The target is an IclR family pca regulon transcriptional regulator from Rhodobacterales, with the sequence: MATPLNGSLIKAFEILDLFSEQQPQKTAADVAQALDMSASTAHRFLVTLEEVGAVVQVRRGAYSLGHHIERLGRIAERTNPLATAVQPVITQISSRLNESVMAGQLTREGVVCIATAIAPRPISVNIQVGRLLDLHLSAQGKLWLAHMEPEARDARIKDLIRAGKMTDAYGQTLYREIDVAWRDGFACNRGESEPDIGAVAVPVFDGAGVMRMTLSAFGMASRFTADHEAQIAARLREAAQEVSNAIPG

The starting design is a 70-residue minibinder: MKPSSELFVLRPPGGEPLHVGDYVRGASPEDRRRIFAGIAKLALHNEPDPEAIARVQALLREAAARARRR

Predicted structure:
């Protein structure tokens, strides 16, 4: 790394990442415990984040995410040209498959949903824009790993092992699954991430051969038999070609 | 976190979508089992009849009512 990173800025985003739908409020004590810092340091971060509008006090000592985060998130969502290009295609293929379809993009944290089309079934799967999927457990994650440069792939896998997200033994299984995904041109999830949900994913490449996103169909695992996974992959591959024709590159 | 069934949405005709996760997080293991058995049956059909959908709705409501009493 040629330019040293600003540790306080990194820490500020680690604090913001503690907020979730399940725990939308955090205190200085919560932050201190989660990130192994003193209560006074956690308080100073929260006061600073409040000053810039990233958090808001909802009661004495308790904070939630602020409007500044909401506004920036809306801008990021509305200015993503890949999401705009993919939406009509996934809406159409979701209707034809009668399964939910999403588009995913690689991030440092995993695969983020950038667009979604929910199946018109009485029972469906709801994966919202912004939801993160595990890189090592999702069908989409396996495809991204398969198409990474070897050094980047190996670094991601080592980081996941160091973080306790998977064992060394699972890492060896993952490498074999990556090879299969690369060879077959699609990947499946058969309950590794979500036991009741099956998934089939394919990559989308631009005209230069660069992988820009993944498309994935999701639904009840019982419908995602091995024979049907290949059939779904073929349909998703057709959709991937349509998206490829619609994106710049 | 390992949410599985929390991602499902039940869409009754003419009604508001019901997010299954809202009902199962506080439910007993028996209620969770009943809910998912009902969901699995609905998933077998492209066009399940309205009574089957209503039965799963009832399971969700019963699970929520029991959870409030604990």
């Amino acid at each position: 790394m040629a330019t040293p990173l600003n540790g306080s800025l990194i820490k500020a985003f680690e604090i913001l990442d503690l907020f979730s739908e399940q725990q939308p409020q955090k205190t200085a004590a919560d932050v201190a415990q989660a990130l192994d810092m003193s209560a006074s340091t956690a308080h100073r971060f929260l006061v600073t984040l409040e000053e810039v509008g990233a958090v808001v006090q909802v009661r004495r000592g308790a904070y939630s995410l602020g409007h500044h985060i909401e506004r920036l998130g809306r801008i990021a969502e509305r200015t993503n040209p890949l999401a705009t290009a993919v939406q009509p295609v996934i809406t159409q293929i979701s209707s034809r498959l009668n399964e939910s379809v999403m588009a995913g993009q690689l991030t440092r944290e995993g695969v983020v949903c950038i667009a979604t089309a929910i199946a018109p079934r009485p029972i469906s799967v709801n994966i919202q824009v912004g939801r993160l999927l595990d890189l090592h457990l999702s069908a989409q994650g396996k495809l991204w790993l398969a198409h990474m440069e070897p050094e980047a792939r190996d670094a991601r896998i080592k980081d996941l092992i160091r973080a306790g997200k998977m064992t060394d033994a699972y890492g060896q299984t993952l490498y074999r699954e990556i090879d299969v995904a690369w060879r077959d041109g699609f990947a499946c999830n058969r309950g590794e991430s979500e036991p009741d949900i099956g998934a089939v994913a394919v990559p989308v490449f631009d005209g230069a051969g660069v992988m820009r996103m993944t498309l994935s169909a999701f639904g009840m695992a019982s419908r995602f038999t091995a024979d049907h996974e290949a059939q779904i992959a073929a349909r998703l591959r057709e959709a991937a070609q349509e998206v490829s024709n619609a994106i710049p590159g | 976190m390992k949410p599985s069934s929390e991602l499902f949405v039940l869409r009754p005709p003419g009604g508001e979508p019901l997010h299954v996760g809202d009902y199962v997080r506080g439910a007993s293991p028996e209620d969770r089992r009943r809910i998912f058995a009902g969901i699995a049956k609905l998933a077998l059909h492209n066009e399940p009849d309205p009574e089957a959908i209503a039965r799963v709705q009832a399971l969700l409501r019963e699970a929520a009512a029991r959870a409030r009493r604990r």

The site centres on target residues Arg121 to Asn126, a loop running into a strand that pairs with the binder's first strand. Beside it lie the target's Glu194 to Ile197 segment, Met220 and Arg223. The binder's N-terminal loop reaches that segment, while its second helix lies against target Ile123 and Met220. All structures are computer models, and the effects on binding are predicted from them, not measured.

## Design 1: N46Y

N46Y leaves computed binding about level with the starting design. In a binder loop, Asn46 hydrogen-bonds to target Asn98 and Arg121, whereas Tyr46 finds no stable partner. Those bonds appear dispensable, although a new contact between binder Ser5 and target Ile197 may compensate. The starting design remains the reference, meaning the best design so far, on which the next is built.

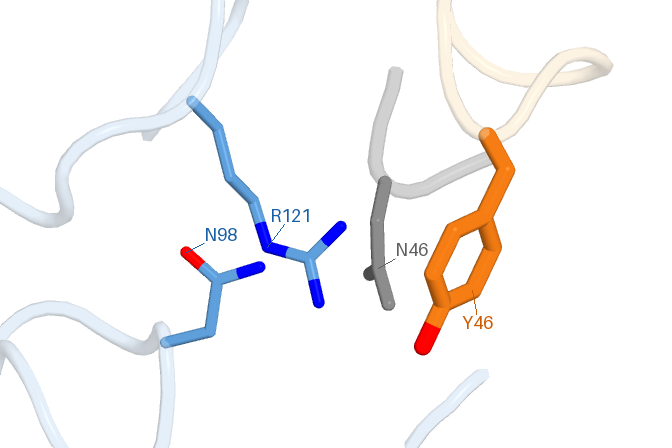
N46Y beside target Asn98 and Arg121, with the old side chain in gray, the new one in orange and target residues in blue. Dashes in these pictures mark polar contacts in a single prediction; the text goes by what most predictions agree on, which may be fewer bonds.

## Design 2: V9R

V9R is expected neither to help nor to hurt, and is not kept. Val9, in the binder's first strand, pairs its backbone with target Ser124 and rests against Asn126. Arginine preserves both interactions, reaches target Ile118 and adds a hydrogen bond to Ser124. The cost of ordering a long, flexible side chain may cancel these gains.

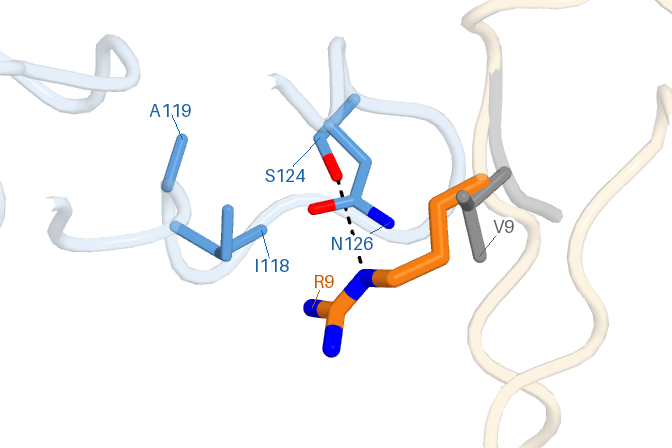
V9R with target Ile118, Ala119, Ser124 and Asn126.

## Design 3: L42W + A43Q

Together, L42W + A43Q are predicted to impair binding, so the reference stands. In the binder's second helix, Trp42 leans on target Ile123, which Leu42 only grazes. Gln43 retains alanine's contact with target Met220, adds Ile123 and hydrogen-bonds to Arg223, previously engaged through the backbone. The added contacts do not explain the decline; crowding is possible, but neither replacement is tested alone here.

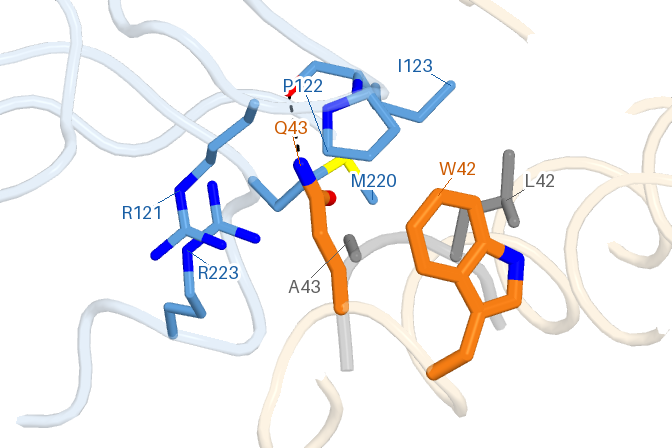
L42W + A43Q near target Ile123, Met220 and Arg223.

## Design 4: R11K

Computed binding hardly moves with R11K, which is set aside. Just beyond the binder's first strand, Arg11 lies against target Pro122, shares a backbone hydrogen bond with it, and also bonds to Ser124. Lysine keeps only the Pro122 interactions, suggesting that arginine's bond to Ser124 is worth little.

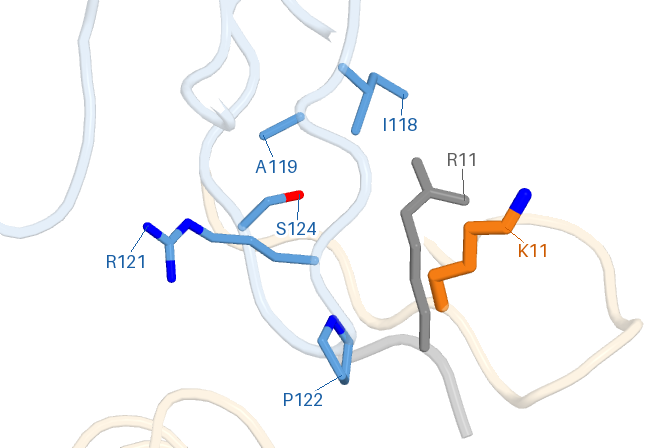
R11K beside target Arg121, Pro122 and Ser124.

## Design 5: F8I

F8I is predicted to improve binding, and this design becomes the reference. From the binder's first strand, Phe8 touches target Ile123, Val125, Asp196, Ile197 and Met220; isoleucine retains just Ile123 and Met220. Elsewhere, binder Ser4 meets target Ile197, binder Leu7 meets target Arg131, and binder Arg11 bonds to target Asn126. A smaller, β-branched residue suits a strand and may let its neighbours settle against the target.

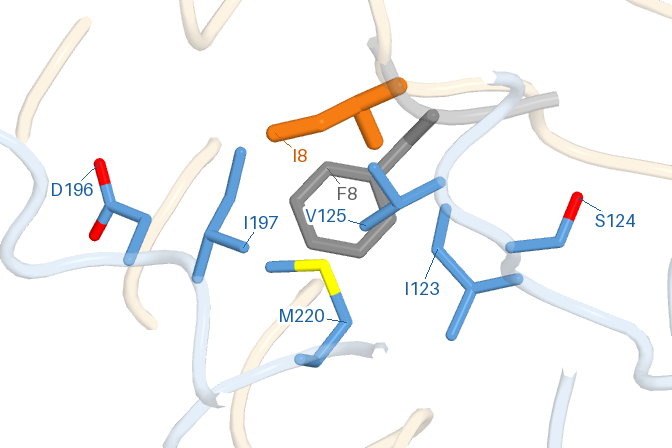
F8I among target Ile123, Val125, Asp196, Ile197 and Met220.

## Design 6: S4H + L7N

With S4H + L7N, computed binding goes down, and the pair is dropped. Both sit in the binder's N-terminal loop. His4 trades serine's contacts with target Glu194 and Ile197 for a hydrogen bond and contact with Asp196. Asn7 keeps the backbone bond to target Asn126 but loses leucine's packing against Val125 and Arg131. Losing that nonpolar contact is a plausible cause, though the two replacements cannot be separated.

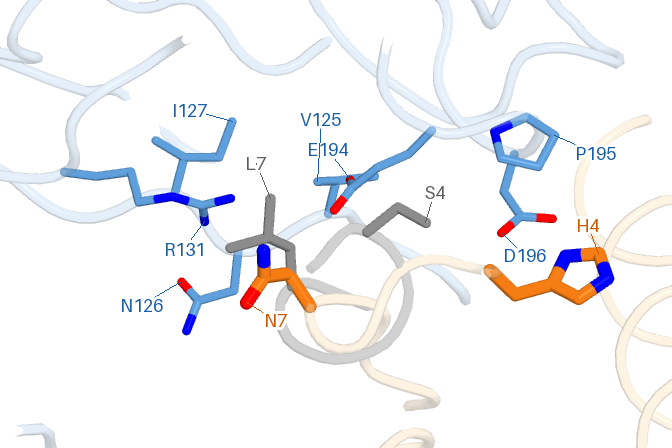
S4H + L7N with target Val125, Asn126, Arg131, Glu194 and Asp196.

## Design 7: N46D

N46D makes no appreciable difference to predicted binding and is not carried forward. In the current reference, binder Asn46 hydrogen-bonds to target Arg223; aspartate forms salt bridges with both Arg121 and Arg223. The charges are complementary, but the cost of stripping water from them may offset the attraction.

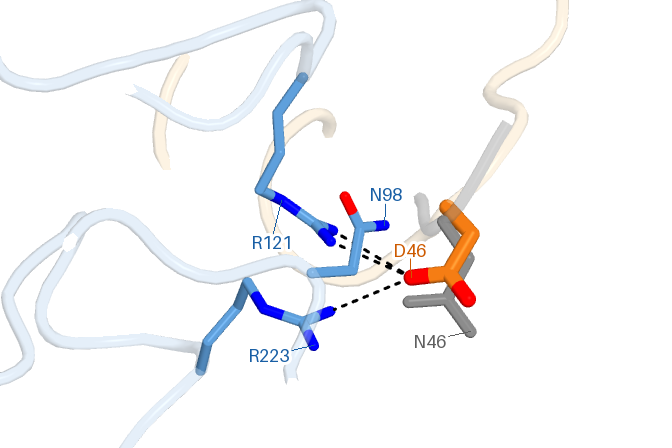
N46D near target Asn98, Arg121 and Arg223.

## Design 8: I39W

I39W is expected to hurt binding severely and is rejected. Ile39, on the binder's second helix, sits against target Ile123 and Met220. Tryptophan touches both and extends to Asp196, but hydrogen bonds disappear between the binder's Ala43 backbone and target Arg121, and between binder Arg11 and target Asn126. The large ring probably shifts the helix out of its close fit.

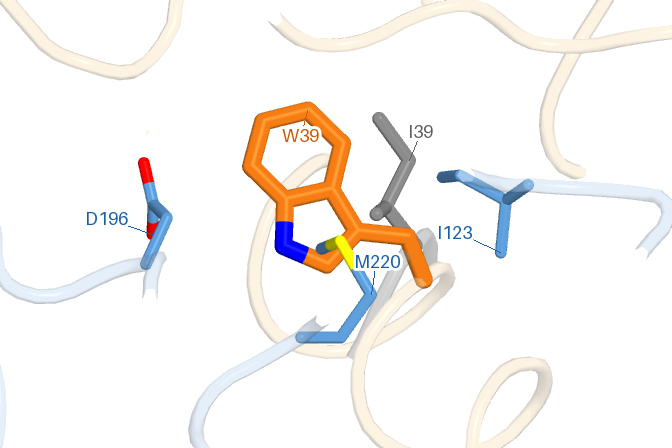
I39W with target Ile123, Asp196 and Met220.

## Design 9: R11N

Computed binding goes up with R11N, which joins F8I in the reference. Binder Asn11 preserves arginine's interactions with target Pro122 and Ser124, gives up the bond to Asn126, and gains one to the backbone of Arg121. A short amide seems well matched to these nearby polar groups, and has less flexibility to lose than arginine or lysine.

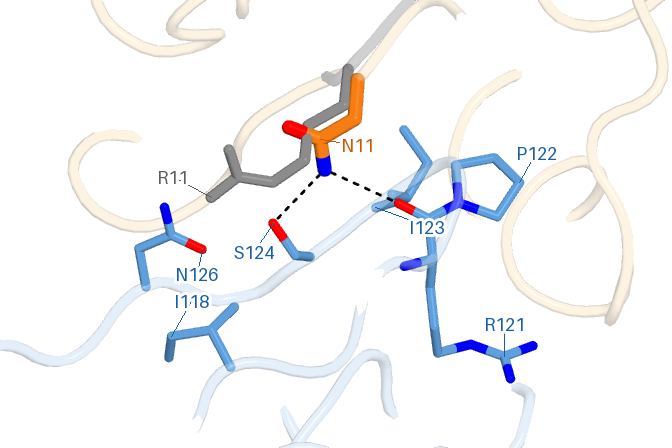
R11N alongside target Arg121, Pro122, Ser124 and Asn126.

## Design 10: N11I

N11I is predicted to impair binding greatly, so asparagine stays. Binder Ile11 still touches target Pro122 and keeps the backbone bond to it, but its hydrocarbon side chain cannot bond to Ser124 or the Arg121 backbone. It may also shield those groups from water without offering them a partner.

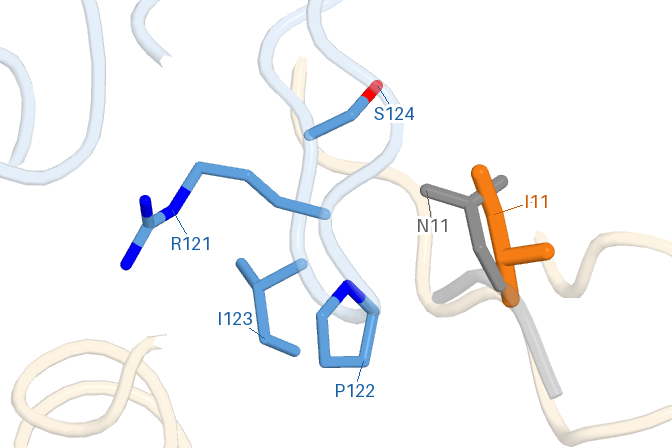
N11I beside target Arg121, Pro122, Ile123 and Ser124.

## Design 11: K41E + L42I

The pair K41E + L42I is expected to help, and both enter the reference. In the binder's second helix, neither lysine nor glutamate at position 41 makes a lasting target contact. Leu42 touches target Pro122 and Ile123, while Ile42 touches only Ile123. Further away, binder Ser4 now bonds to the backbone of target Glu194 and Pro195, and binder Ile8 meets Pro195. A subtly different seating of the binder or the change in charge could be responsible; neither replacement can take sole credit.

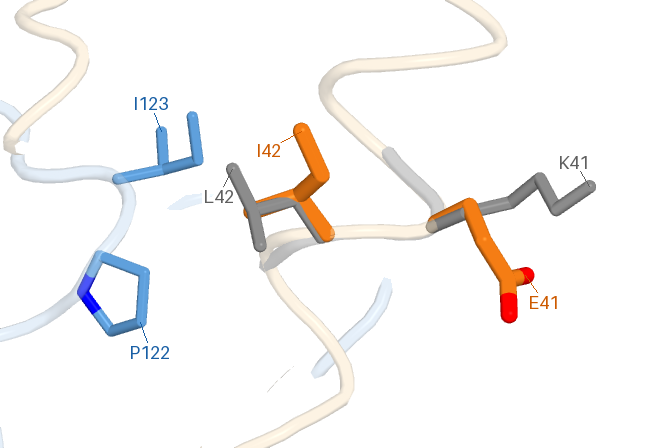
K41E + L42I with target Pro122 and Ile123.

## Design 12: I42V

Predicted binding is essentially unchanged by I42V, and the reference keeps isoleucine. Either residue at binder position 42 rests against target Ile123. Valine is also β-branched but one carbon smaller, so that extra carbon appears unnecessary.

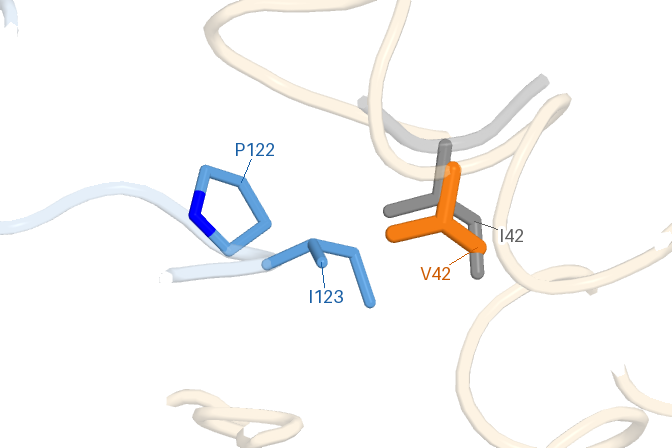
I42V next to target Pro122 and Ile123.

## Design 13: N11I

Applied to the updated reference, N11I sends computed binding sharply down and is again discarded. As before, binder Ile11 holds on to target Pro122 but loses the hydrogen bonds to Ser124 and the Arg121 backbone. The same result in two backgrounds strengthens the inference that asparagine's polar contacts matter.

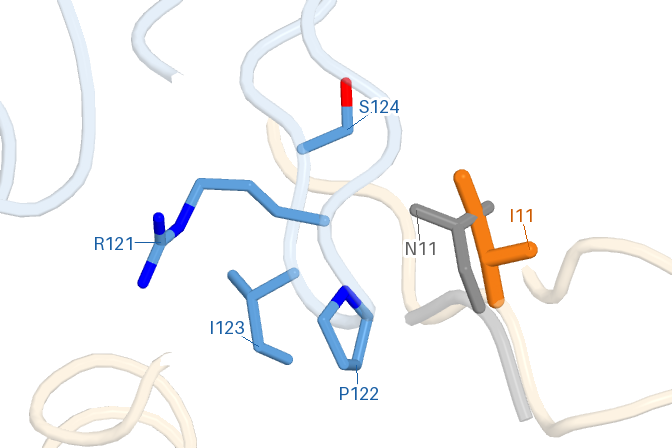
N11I in the updated reference, with target Arg121, Pro122, Ile123 and Ser124.

## Design 14: A40Y + A43Y

A40Y + A43Y is expected to hurt, and both alanines stay in the binder's second helix. Tyr40 exchanges a backbone bond to target Ser222 for contacts with Asp196 and Met220. Tyr43 keeps alanine's partners, also reaches target Gly219 and Arg223, and hydrogen-bonds to Glu99. Meanwhile, binder Ile8 and Phe36 lose touch with target Pro195. One or both rings may gain local contacts by displacing the rest of the interface.

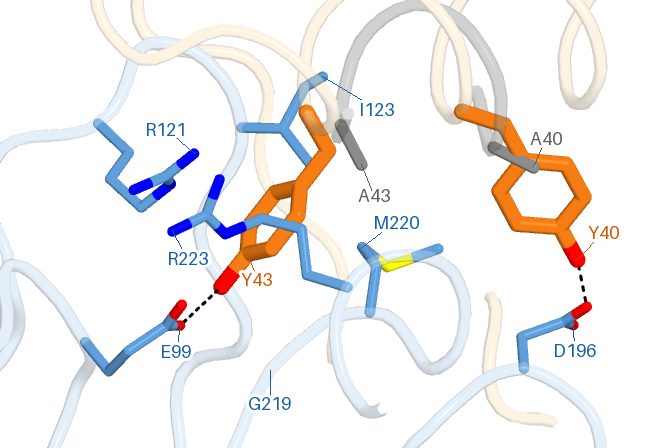
A40Y + A43Y among target Glu99, Arg121, Asp196, Met220 and Arg223.

## Design 15: K2E

K2E has no clear effect on computed binding and is not adopted. Near the binder's N-terminus, Lys2 forms a salt bridge with target Glu21 but lies close to the positive Arg131. Glutamate instead pairs with Arg131 and hydrogen-bonds to target Gln22. Trading one salt bridge for another on a probably mobile tail seems an even exchange.

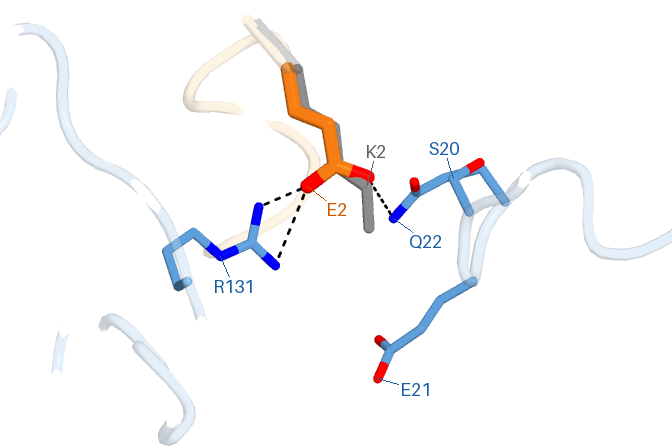
K2E near target Glu21, Gln22 and Arg131.

## Design 16: I42W

Computed binding drops steeply with I42W, leaving the reference as it is. Binder Trp42 adds target Pro122 to the existing Ile123 contact. However, binder Ile39 parts from target Met220, and the binder's Ala40 backbone loses its bond to target Ser222. The ring likely pries the helix away, which suggests that tryptophan also contributes to the decline with L42W + A43Q.

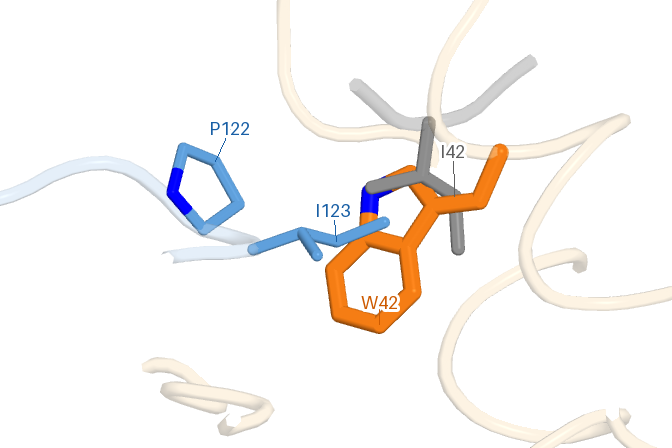
I42W beside target Pro122 and Ile123.

## Design 17: V9M

V9M is predicted to impair binding and is not retained. Binder Met9 maintains the backbone pairing with target Ser124 but loses valine's contact with Asn126. Length or lack of β-branching alone is an unlikely explanation, since arginine is tolerated in the starting design. Valine and arginine both touch Asn126, so that contact may be the difference.

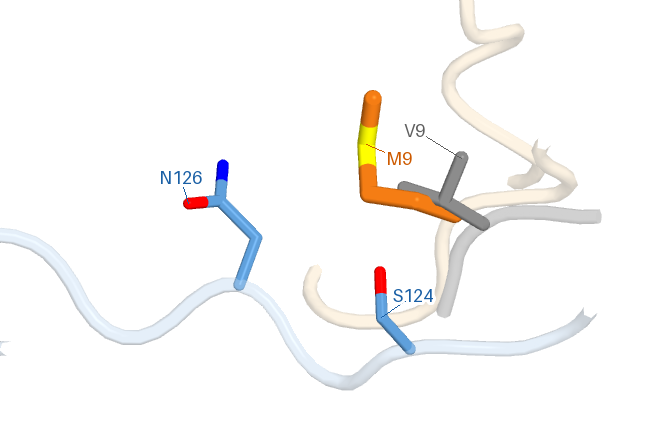
V9M with target Ser124 and Asn126.

## Design 18: L10G

L10G is expected to hurt binding badly, and leucine is kept. Leu10, in the binder's first strand, lies against target Ile123. With glycine, the binder cannot be placed reliably on the target, so its contacts are unknown. Removing the side chain presumably both sacrifices nonpolar packing and loosens the strand.

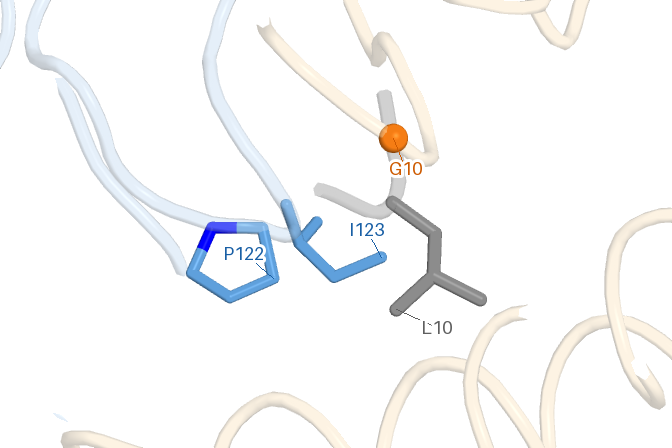
L10G near target Pro122 and Ile123.

## Final design and target preferences

The best design overall is design 11, which carries F8I + R11N + K41E + L42I and is predicted to bind far better than the start, with a confidently modelled interface. Its sequence is: MKPSSELIVLNPPGGEPLHVGDYVRGASPEDRRRIFAGIAEIALHNEPDPEAIARVQALLREAAARARRR

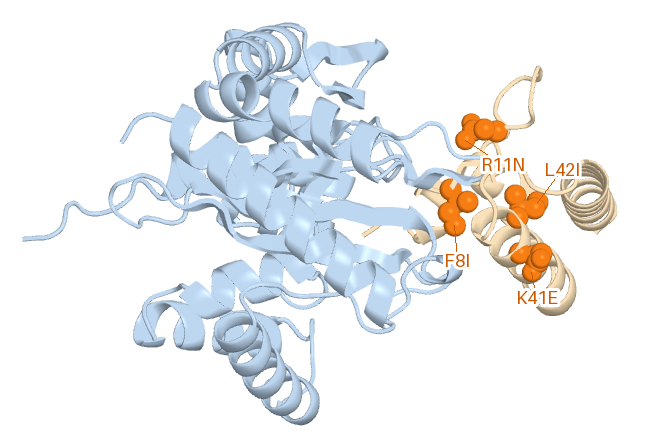
The final complex, with the target in pale blue, the binder in pale orange and side chains that differ from the start as orange spheres.

The predictions favor a binder whose residues 7, 9 and 11 pair through their backbones with target Asn126, Ser124 and Pro122. Along this stretch, they favor aliphatic side chains: binder Leu7 against target Val125 and Arg131, isoleucine over phenylalanine at binder position 8 near target Met220, binder Val9 against target Asn126, and binder Leu10 against target Ile123. Binder position 11 does best with asparagine, a short polar residue able to bond to target Ser124 and the Arg121 backbone.

On the binder's second helix, compact nonpolar residues are preferred over the target's Ile123 and Met220 patch: Ile39, isoleucine or valine at 42, and Ala43. Binder Glu41 accompanies Ile42, but its own contribution is unresolved. Binder positions 2 and 46 tolerate the replacements tried, and new salt bridges there bring no predicted gain.

The models argue against tryptophan at binder positions 39 and 42, paired tyrosines at 40 and 43, methionine at 9, glycine at 10 and isoleucine at 11. At this site, predicted binding appears to depend more on a close fit of strand and helix together than on the extra contacts that larger side chains provide.